User: The target is the Fe2+ or Zn2+ uptake regulation protein from Clostridiaceae.

Target sequence: MKAEEYLRQFNIKVTKGRIRVLDCFLEKNSPMTAEELYFILRDEDVKVDLSTIYRTLDVFETKNIVNKIIGENGTFKFILKKNVHKHKIQCSICHKEVEYECPMPQIEEILRKETGFYVTCGDITLEGICHKCKEDKNSNSDNNNNNNNKKK

Starting minibinder: RERERERKTEIDKYMYELASEVRKILKEQGNPELMEAFEEILNEIDDDDDDEDDDIVYFSAILHFLLLILQ

This is the structural model for those sequences.
């Protein structure tokens, strides 16, 4: 998706500065500070003032197209939000599936705080035992068929 | 001079931080009309030129909404 179409999809007024900043994020899927964006654009001979970059990041954050992350030394880093789809967890016993919202934003924050890593890609797959099967397993060591009445 | 450039860089960062606090407080107060008004002002800034009037508009919006919050 081109930067201009991206901005329109999110109801962001299209400006040349906003296009160029968004292009940096689309080309480089990693957290960046405003100053890093400024130097990247300057190296490309794009003259976007640092104040314009901060205002652009403010708009992008407000419209929910970037995440703000606290980096080392308390600096703010920004990365494009990935569209989050719901995940499923399946009971390993009865194979029941339950949907849940993707926890990757929370996991990425934990990893950043605990290890200093900025997750650039990844996904999770979880397996488990549903509440019903967990209760049956704890009480059904003797007889699975007769113990179904204990669920709750 | 280099000191003036460094000072401007810190001012730019500080203004962004103030705008972030304005948005946070407006969200916590549950005032969607003021939040939308602030967001629309920021979105409408036309910053394609090296126009220092854009900095003034940004700062004025931040200050205006801070004053509304403090009422």

All structures and outcomes here come from a prediction model, with nothing measured in an experiment.

The first candidate changes Y to W at position 16, in the binder's first helix. Y16 lies against the target's Y54, D58, K68, F76 and F78 and hydrogen bonds to E61. What happens?

Advisor: It ranks worse, so the start remains the working design. W16 covers the same residues without the bond to E61, and binder R23 stops resting on target T62. The larger ring may fit this patch less comfortably.

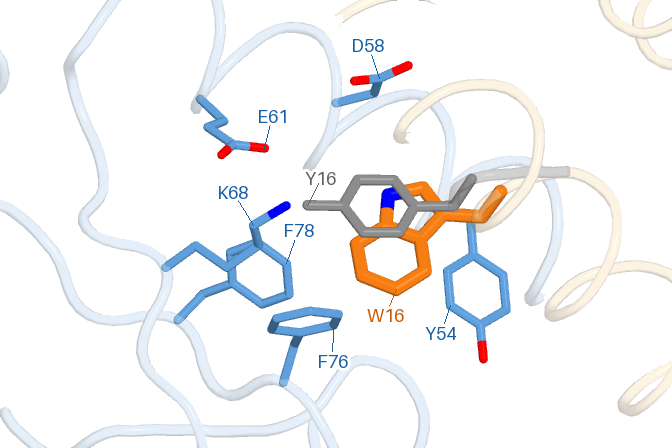
Y to W at position 16 near target Y54, E61, F76 and F78, with the old side chain gray, the new one orange and target residues blue. In every panel, a dashed line is a polar contact in that particular model; only those that persist from model to model count as bonds in the text.

User: What about A to S at position 19? This first-helix alanine only grazes the target's D58.

Advisor: Computed binding goes up, and S19 enters the working design. It hydrogen bonds to D58, although binder R23 loses its hydrogen bond to target T62. A small hydroxyl probably gives the carboxylate a partner without crowding it.

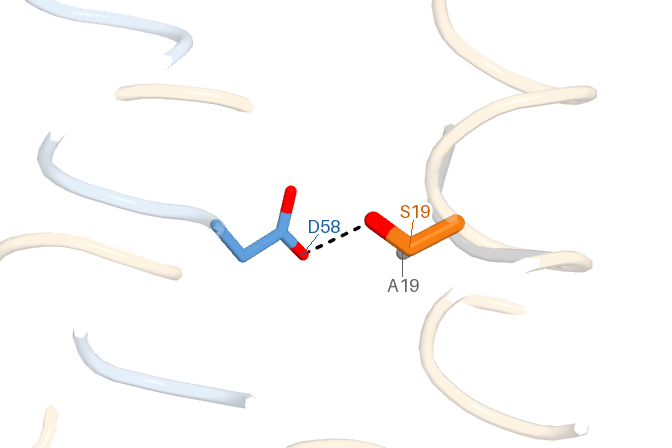
A to S at position 19, beside target D58.

User: Next come D to E at position 46, in the loop, and Y to E at position 58, in the third helix. D46 touches the target's K13, while Y58 leans on R55 and hydrogen bonds to D58.

Advisor: The predicted effect is negative, and both are dropped. E46 and E58 form salt bridges with target K13 and R55 respectively, but E58 also sits near target D58. That repulsion may outweigh the gains, though neither edit is tested alone.

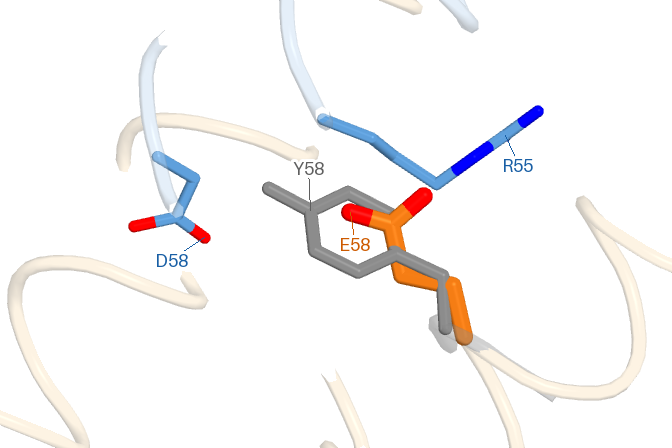
Y to E at position 58, with target R55 and D58.

User: Now take D to Y at position 12, E to N at position 39, D to A at position 51 and D to N at position 55. D12 touches target S51 and Y54, and second-helix E39 touches T62. In the third helix, D51 has no lasting contact, while D55 bonds to target S51 and forms a salt bridge with R55.

Advisor: This candidate ranks better and becomes the working design. Y12 extends the packing to target L50, N39 stays on T62, A51 meets D49, and N55 hydrogen bonds to S51 and R55. More nonpolar contact and less acid near D49 could both help, but the credit belongs to the set.

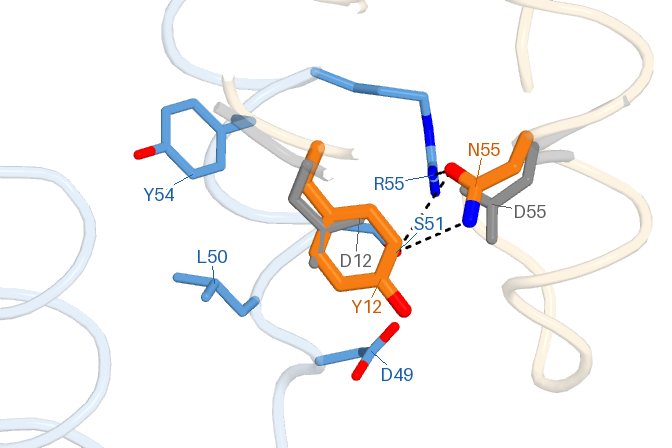
D to Y at position 12 and D to N at position 55, with target D49, L50, S51, Y54 and R55.

User: How about Y to M at position 16, S to Q at position 20, N to T at position 43 and I to Q at position 45? Y16 now bonds to target K68 as well as E61, and S20 brushes K68. N43, in the second helix, hydrogen bonds to target R18 and the backbone of N11 and K13. The backbone of loop residue I45 bonds to R18.

Advisor: Computed binding goes down, so none is kept. Q20 takes over the bonds to E61 and K68 that M16 cannot make, and Q45 keeps the backbone bond. T43 retains backbone bonds but loses asparagine's side-chain ones, a plausible cost among several changes.

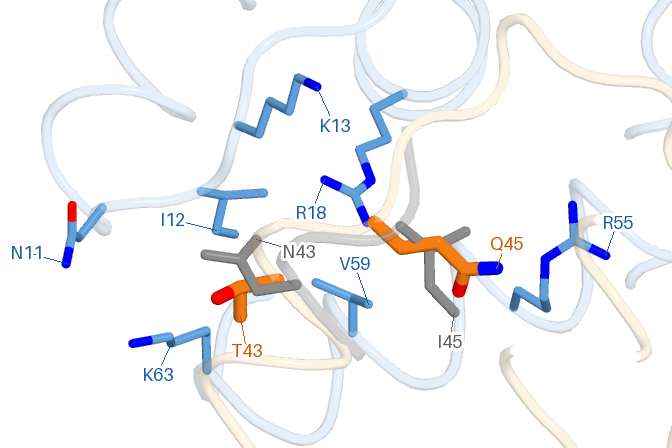
N to T at position 43 and I to Q at position 45, near target N11, K13 and R18.

User: And D to Q at position 54? This third-helix aspartate forms a salt bridge with the target's R55.

Advisor: The ranking is about the same, and the working design keeps D54. Q54 hardly reaches R55, so the bridge seems dispensable, perhaps because binder D47 also pairs with that arginine.

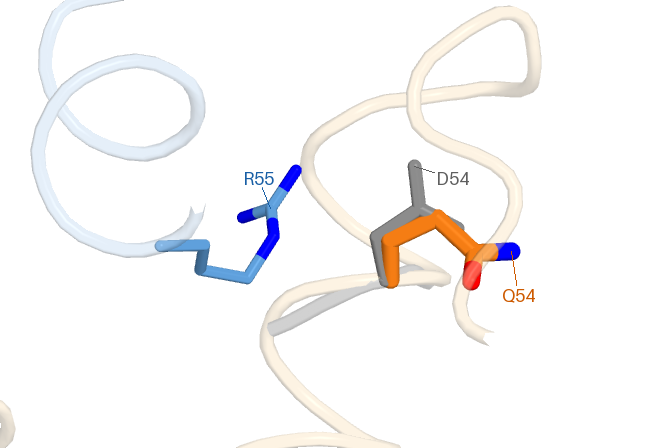
D to Q at position 54, beside target R55.

User: What does I to E at position 45 do, where the backbone bonds to target R18?

Advisor: Computed binding holds about level, and the edit is left out. E45 gains a salt bridge to target R55, and its backbone bonds to K13 instead of R18. Binder Y16 loses its bond to target K68, so gains and losses may cancel.

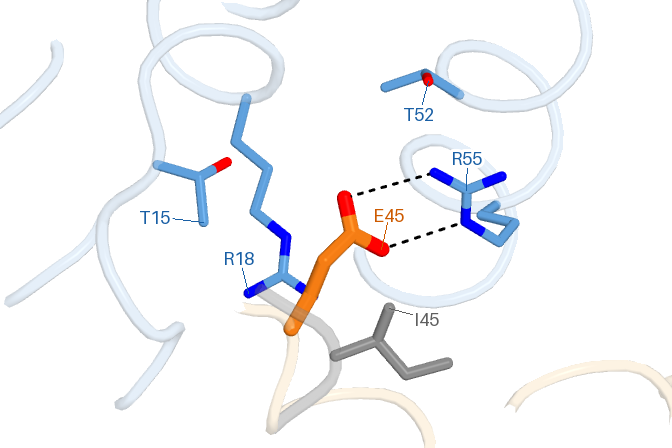
I to E at position 45, with target T15, R18, T52 and R55.

User: Consider E to L at position 17, R to L at position 23, N to Q at position 43 and D to F at position 47. E17 rests on target F76, R23 pairs with D58 and E61, and N43 bonds to N11, K13 and R18. In the loop, D47 bonds to target T15 and pairs with R18 and R55.

Advisor: By the model, this candidate is far less likely to bind, and it is discarded. It has no reliable placement, so new contacts cannot be read. Removing charge pairs while lengthening residue 43 may disturb too much at once.

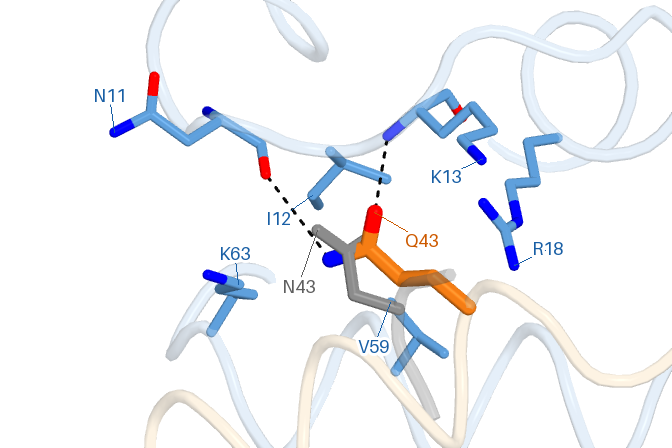
N to Q at position 43, near target N11, K13 and R18.

User: What of D to S at position 47 with Y to H at position 58? D47 pairs with target R18 and R55, and Y58 touches R55 and bonds to D58.

Advisor: The predicted effect is roughly neutral, leaving the working design unchanged. S47 makes no lasting contact, and H58 keeps only the packing on R55. Binder D46 picks up salt bridges to both arginines, which suggests one loop acid can stand in for another.

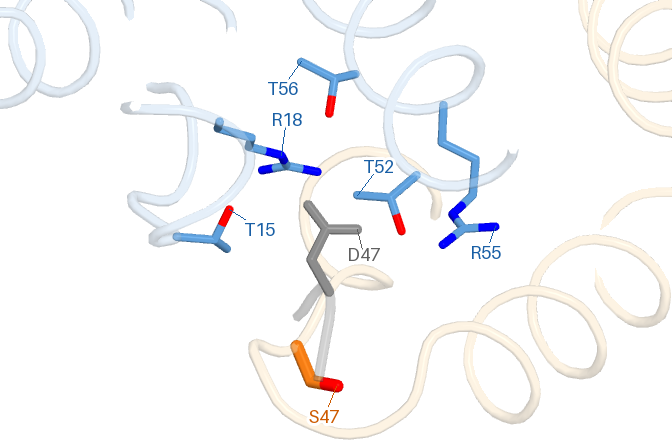
D to S at position 47, with target T15, R18, T52 and R55.

User: Another candidate has T to R at position 9, A to D at position 51, D to A at position 54 and N to D at position 55. First-helix T9 touches target E35 and L50, A51 touches D49, D54 pairs with R55, and N55 bonds to S51 and R55.

Advisor: It ranks about the same and is not adopted. R9 adds a salt bridge to target E35, and D55 forms one with R55 as A54 lets go. D51 puts a negative charge beside target D49, possibly offsetting the gain.

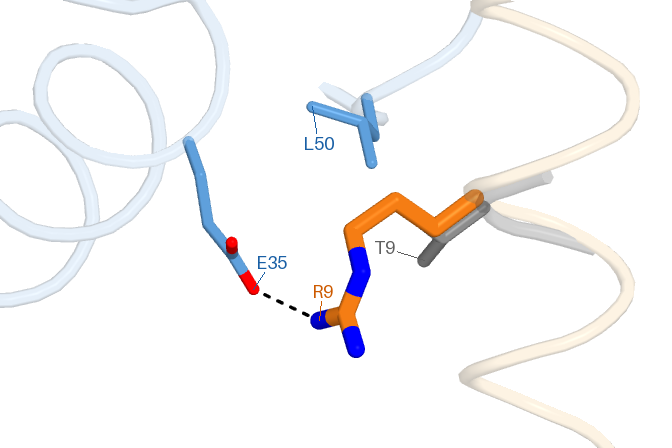
T to R at position 9, with target E35 and L50.

User: What about Y to L at position 16 alone? The tyrosine covers the target's aromatic patch and bonds to E61 and K68.

Advisor: Computed binding hardly moves, and Y16 stays. L16 still packs against target Y54, F76 and F78, while binder S20 picks up a bond to K68. Nonpolar packing of suitable size therefore seems to matter more here than the hydroxyl.

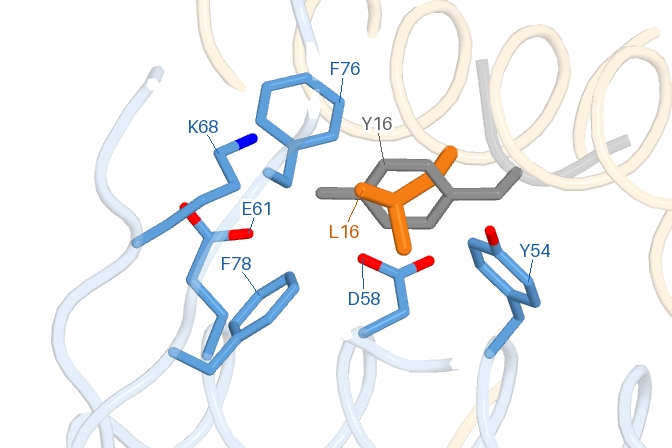
Y to L at position 16, among target Y54, E61, K68, F76 and F78.

User: Next are E to R at position 17, E to K at position 40, E to P at position 44 and N to Q at position 55. E17 touches target F76, E40 pairs with K63, E44's backbone bonds to K13, and N55 bonds to S51 and R55.

Advisor: The predicted effect is strongly negative, and all are dropped. The model cannot place this binder with confidence. K40 might repel target K63, and proline might distort the end of the second helix, but neither cause is isolated.

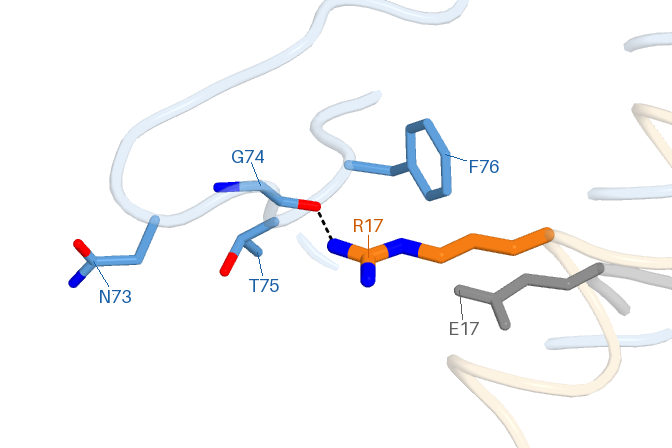
E to R at position 17, near target G74, T75 and F76.

User: Take Y to W at position 12, S to T at position 20, D to M at position 47 and D to H at position 54. Y12 lies on target L50, S51 and Y54, and S20 grazes K68. D47 pairs with target R18 and R55, and D54 with R55.

Advisor: This ranks far worse, with no dependable binding arrangement, and is set aside. Each acid could be replaced earlier at little cost, but losing both may leave the arginines short of partners. The bulk of W12 is another suspect.

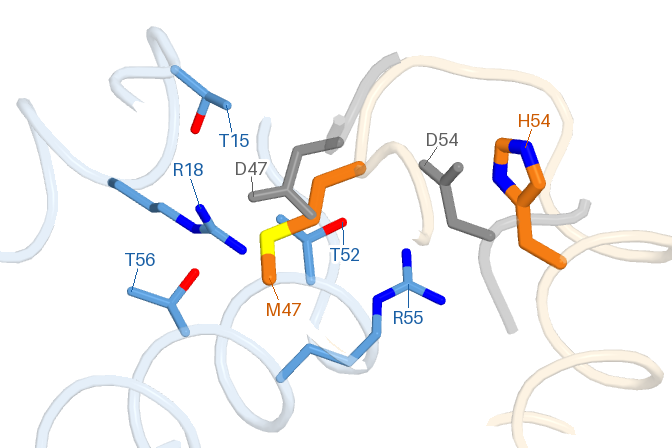
D to M at position 47 and D to H at position 54, near target R18, T52 and R55.

User: What follows from Y to N at position 12, S to E at position 20, N to L at position 43 and D to Q at position 47? Y12 covers target L50, S51 and Y54, S20 brushes K68, N43 bonds to N11, K13 and R18, and D47 pairs with R18 and R55.

Advisor: Computed binding falls sharply, so the working design stands. N12 loses target L50, L43 has no side-chain hydrogen bonds, and Q47 has no stable contact. E20 pairs with target K68 but crowds the like charges of D58 and E61. Several costs probably add up.

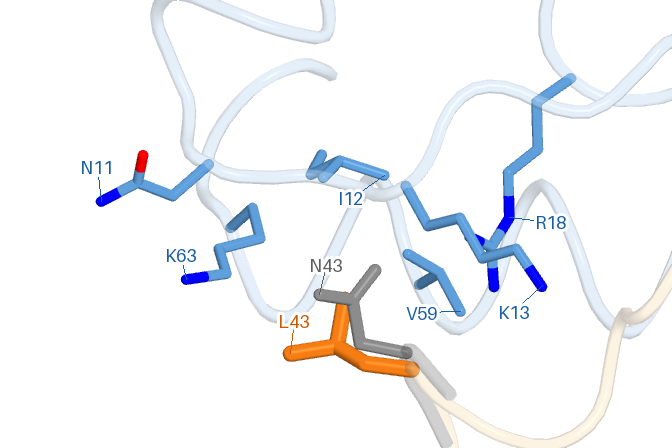
N to L at position 43, near target N11, K13, R18 and K63.

User: And N to H at position 43 with D to R at position 54? N43 bonds to target N11, K13 and R18, and D54 pairs with R55.

Advisor: The pair is less likely to bind, by the model, and is not kept. H43 still bonds to the target's K13 backbone but loses N11 and the side-chain bond to R18, while R54 scarcely meets R55. Since glutamine at 54 is neutral, I suspect the lost asparagine, though the added positive charge could also hurt.

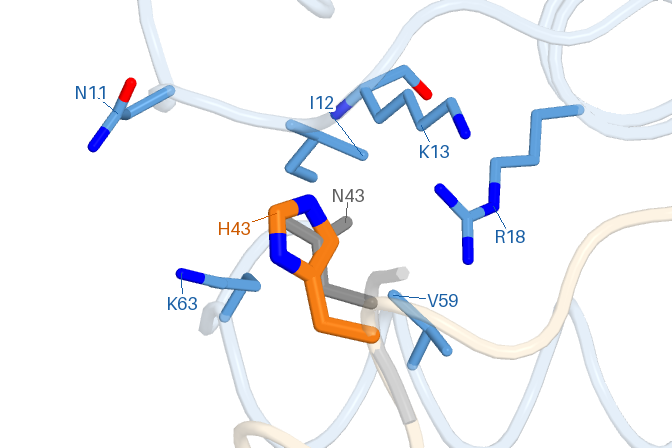
N to H at position 43, near target N11, I12, K13 and R18.

User: How about E to I at position 10 and L to A at position 42? First-helix E10 has no regular target contact, and second-helix L42 bonds to target R18 through its backbone.

Advisor: The candidate ranks worse, and both are dropped. I10 stays clear of the target and A42 keeps the backbone bond, so their own contacts don't explain it. Binder R23 loses target E61 and binder I45 loses R18, hinting that the leucine may help position the helices.

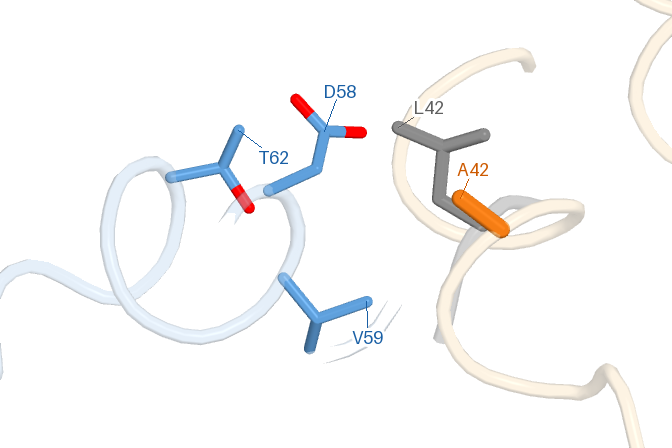
L to A at position 42, near target D58, V59 and T62.

User: What about M to H at position 15 with D to A at position 54? First-helix M15 makes no consistent target contact, and D54 pairs with target R55.

Advisor: The predicted effect is positive, and both join the working design. H15 has no steady contact either, and A54 only skims R55. Binder D48 gains contacts with target T15 and G17, while binder D47 loses T15 and R18. The loop may settle more favorably, but the contacts give no clear explanation.

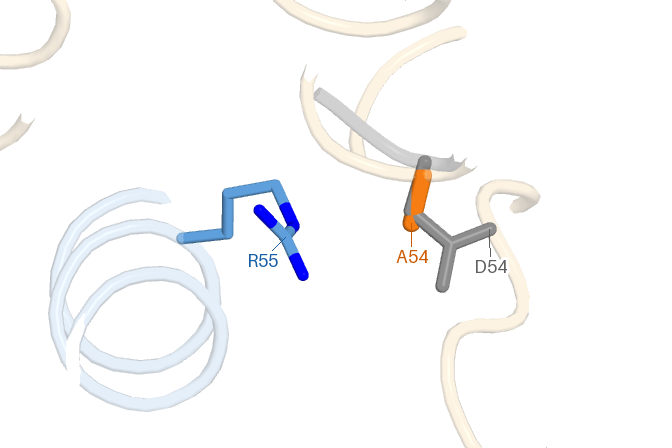
D to A at position 54, beside target R55.

User: Which design is best overall, and what does this target want?

Advisor: That last candidate is best, and ranks far better than the start. It carries Y12, H15, S19, N39, A51, A54 and N55.

Final sequence: RERERERKTEIYKYHYELSSEVRKILKEQGNPELMEAFNEILNEIDDDDDAEDANIVYFSAILHFLLLILQ

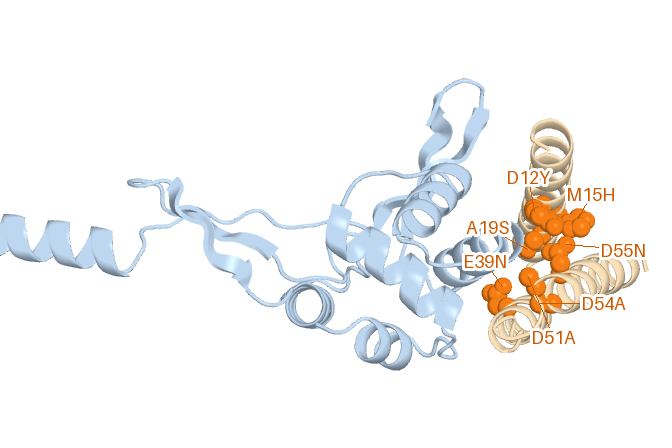
The final complex, with the target pale blue, the binder pale orange and side chains that differ from the start as orange spheres.

On the binder's first helix, the predictions favor tyrosine or leucine at 16 against target Y54, F76 and F78, and a small hydrogen-bond donor at 19 for target D58. The best design also lays Y12 over target L50 and pairs R23 with target D58 and E61.

On the second helix, they favor keeping L42 and N43, with the asparagine bonding to target N11, K13 and R18. Every candidate replacing N43 ranks worse, though always alongside other edits. The loop appears to need an acid within reach of the target's arginines, with some freedom over which residue supplies it. On the third helix, position 54 needs no salt bridge, while N55 and Y58 provide neutral partners for target R55 and D58.

The predictions argue against tryptophan at 16 and, less directly, against acids at 20 or 58 beside target D58, a positive charge facing target K63, or removing several charge pairs together.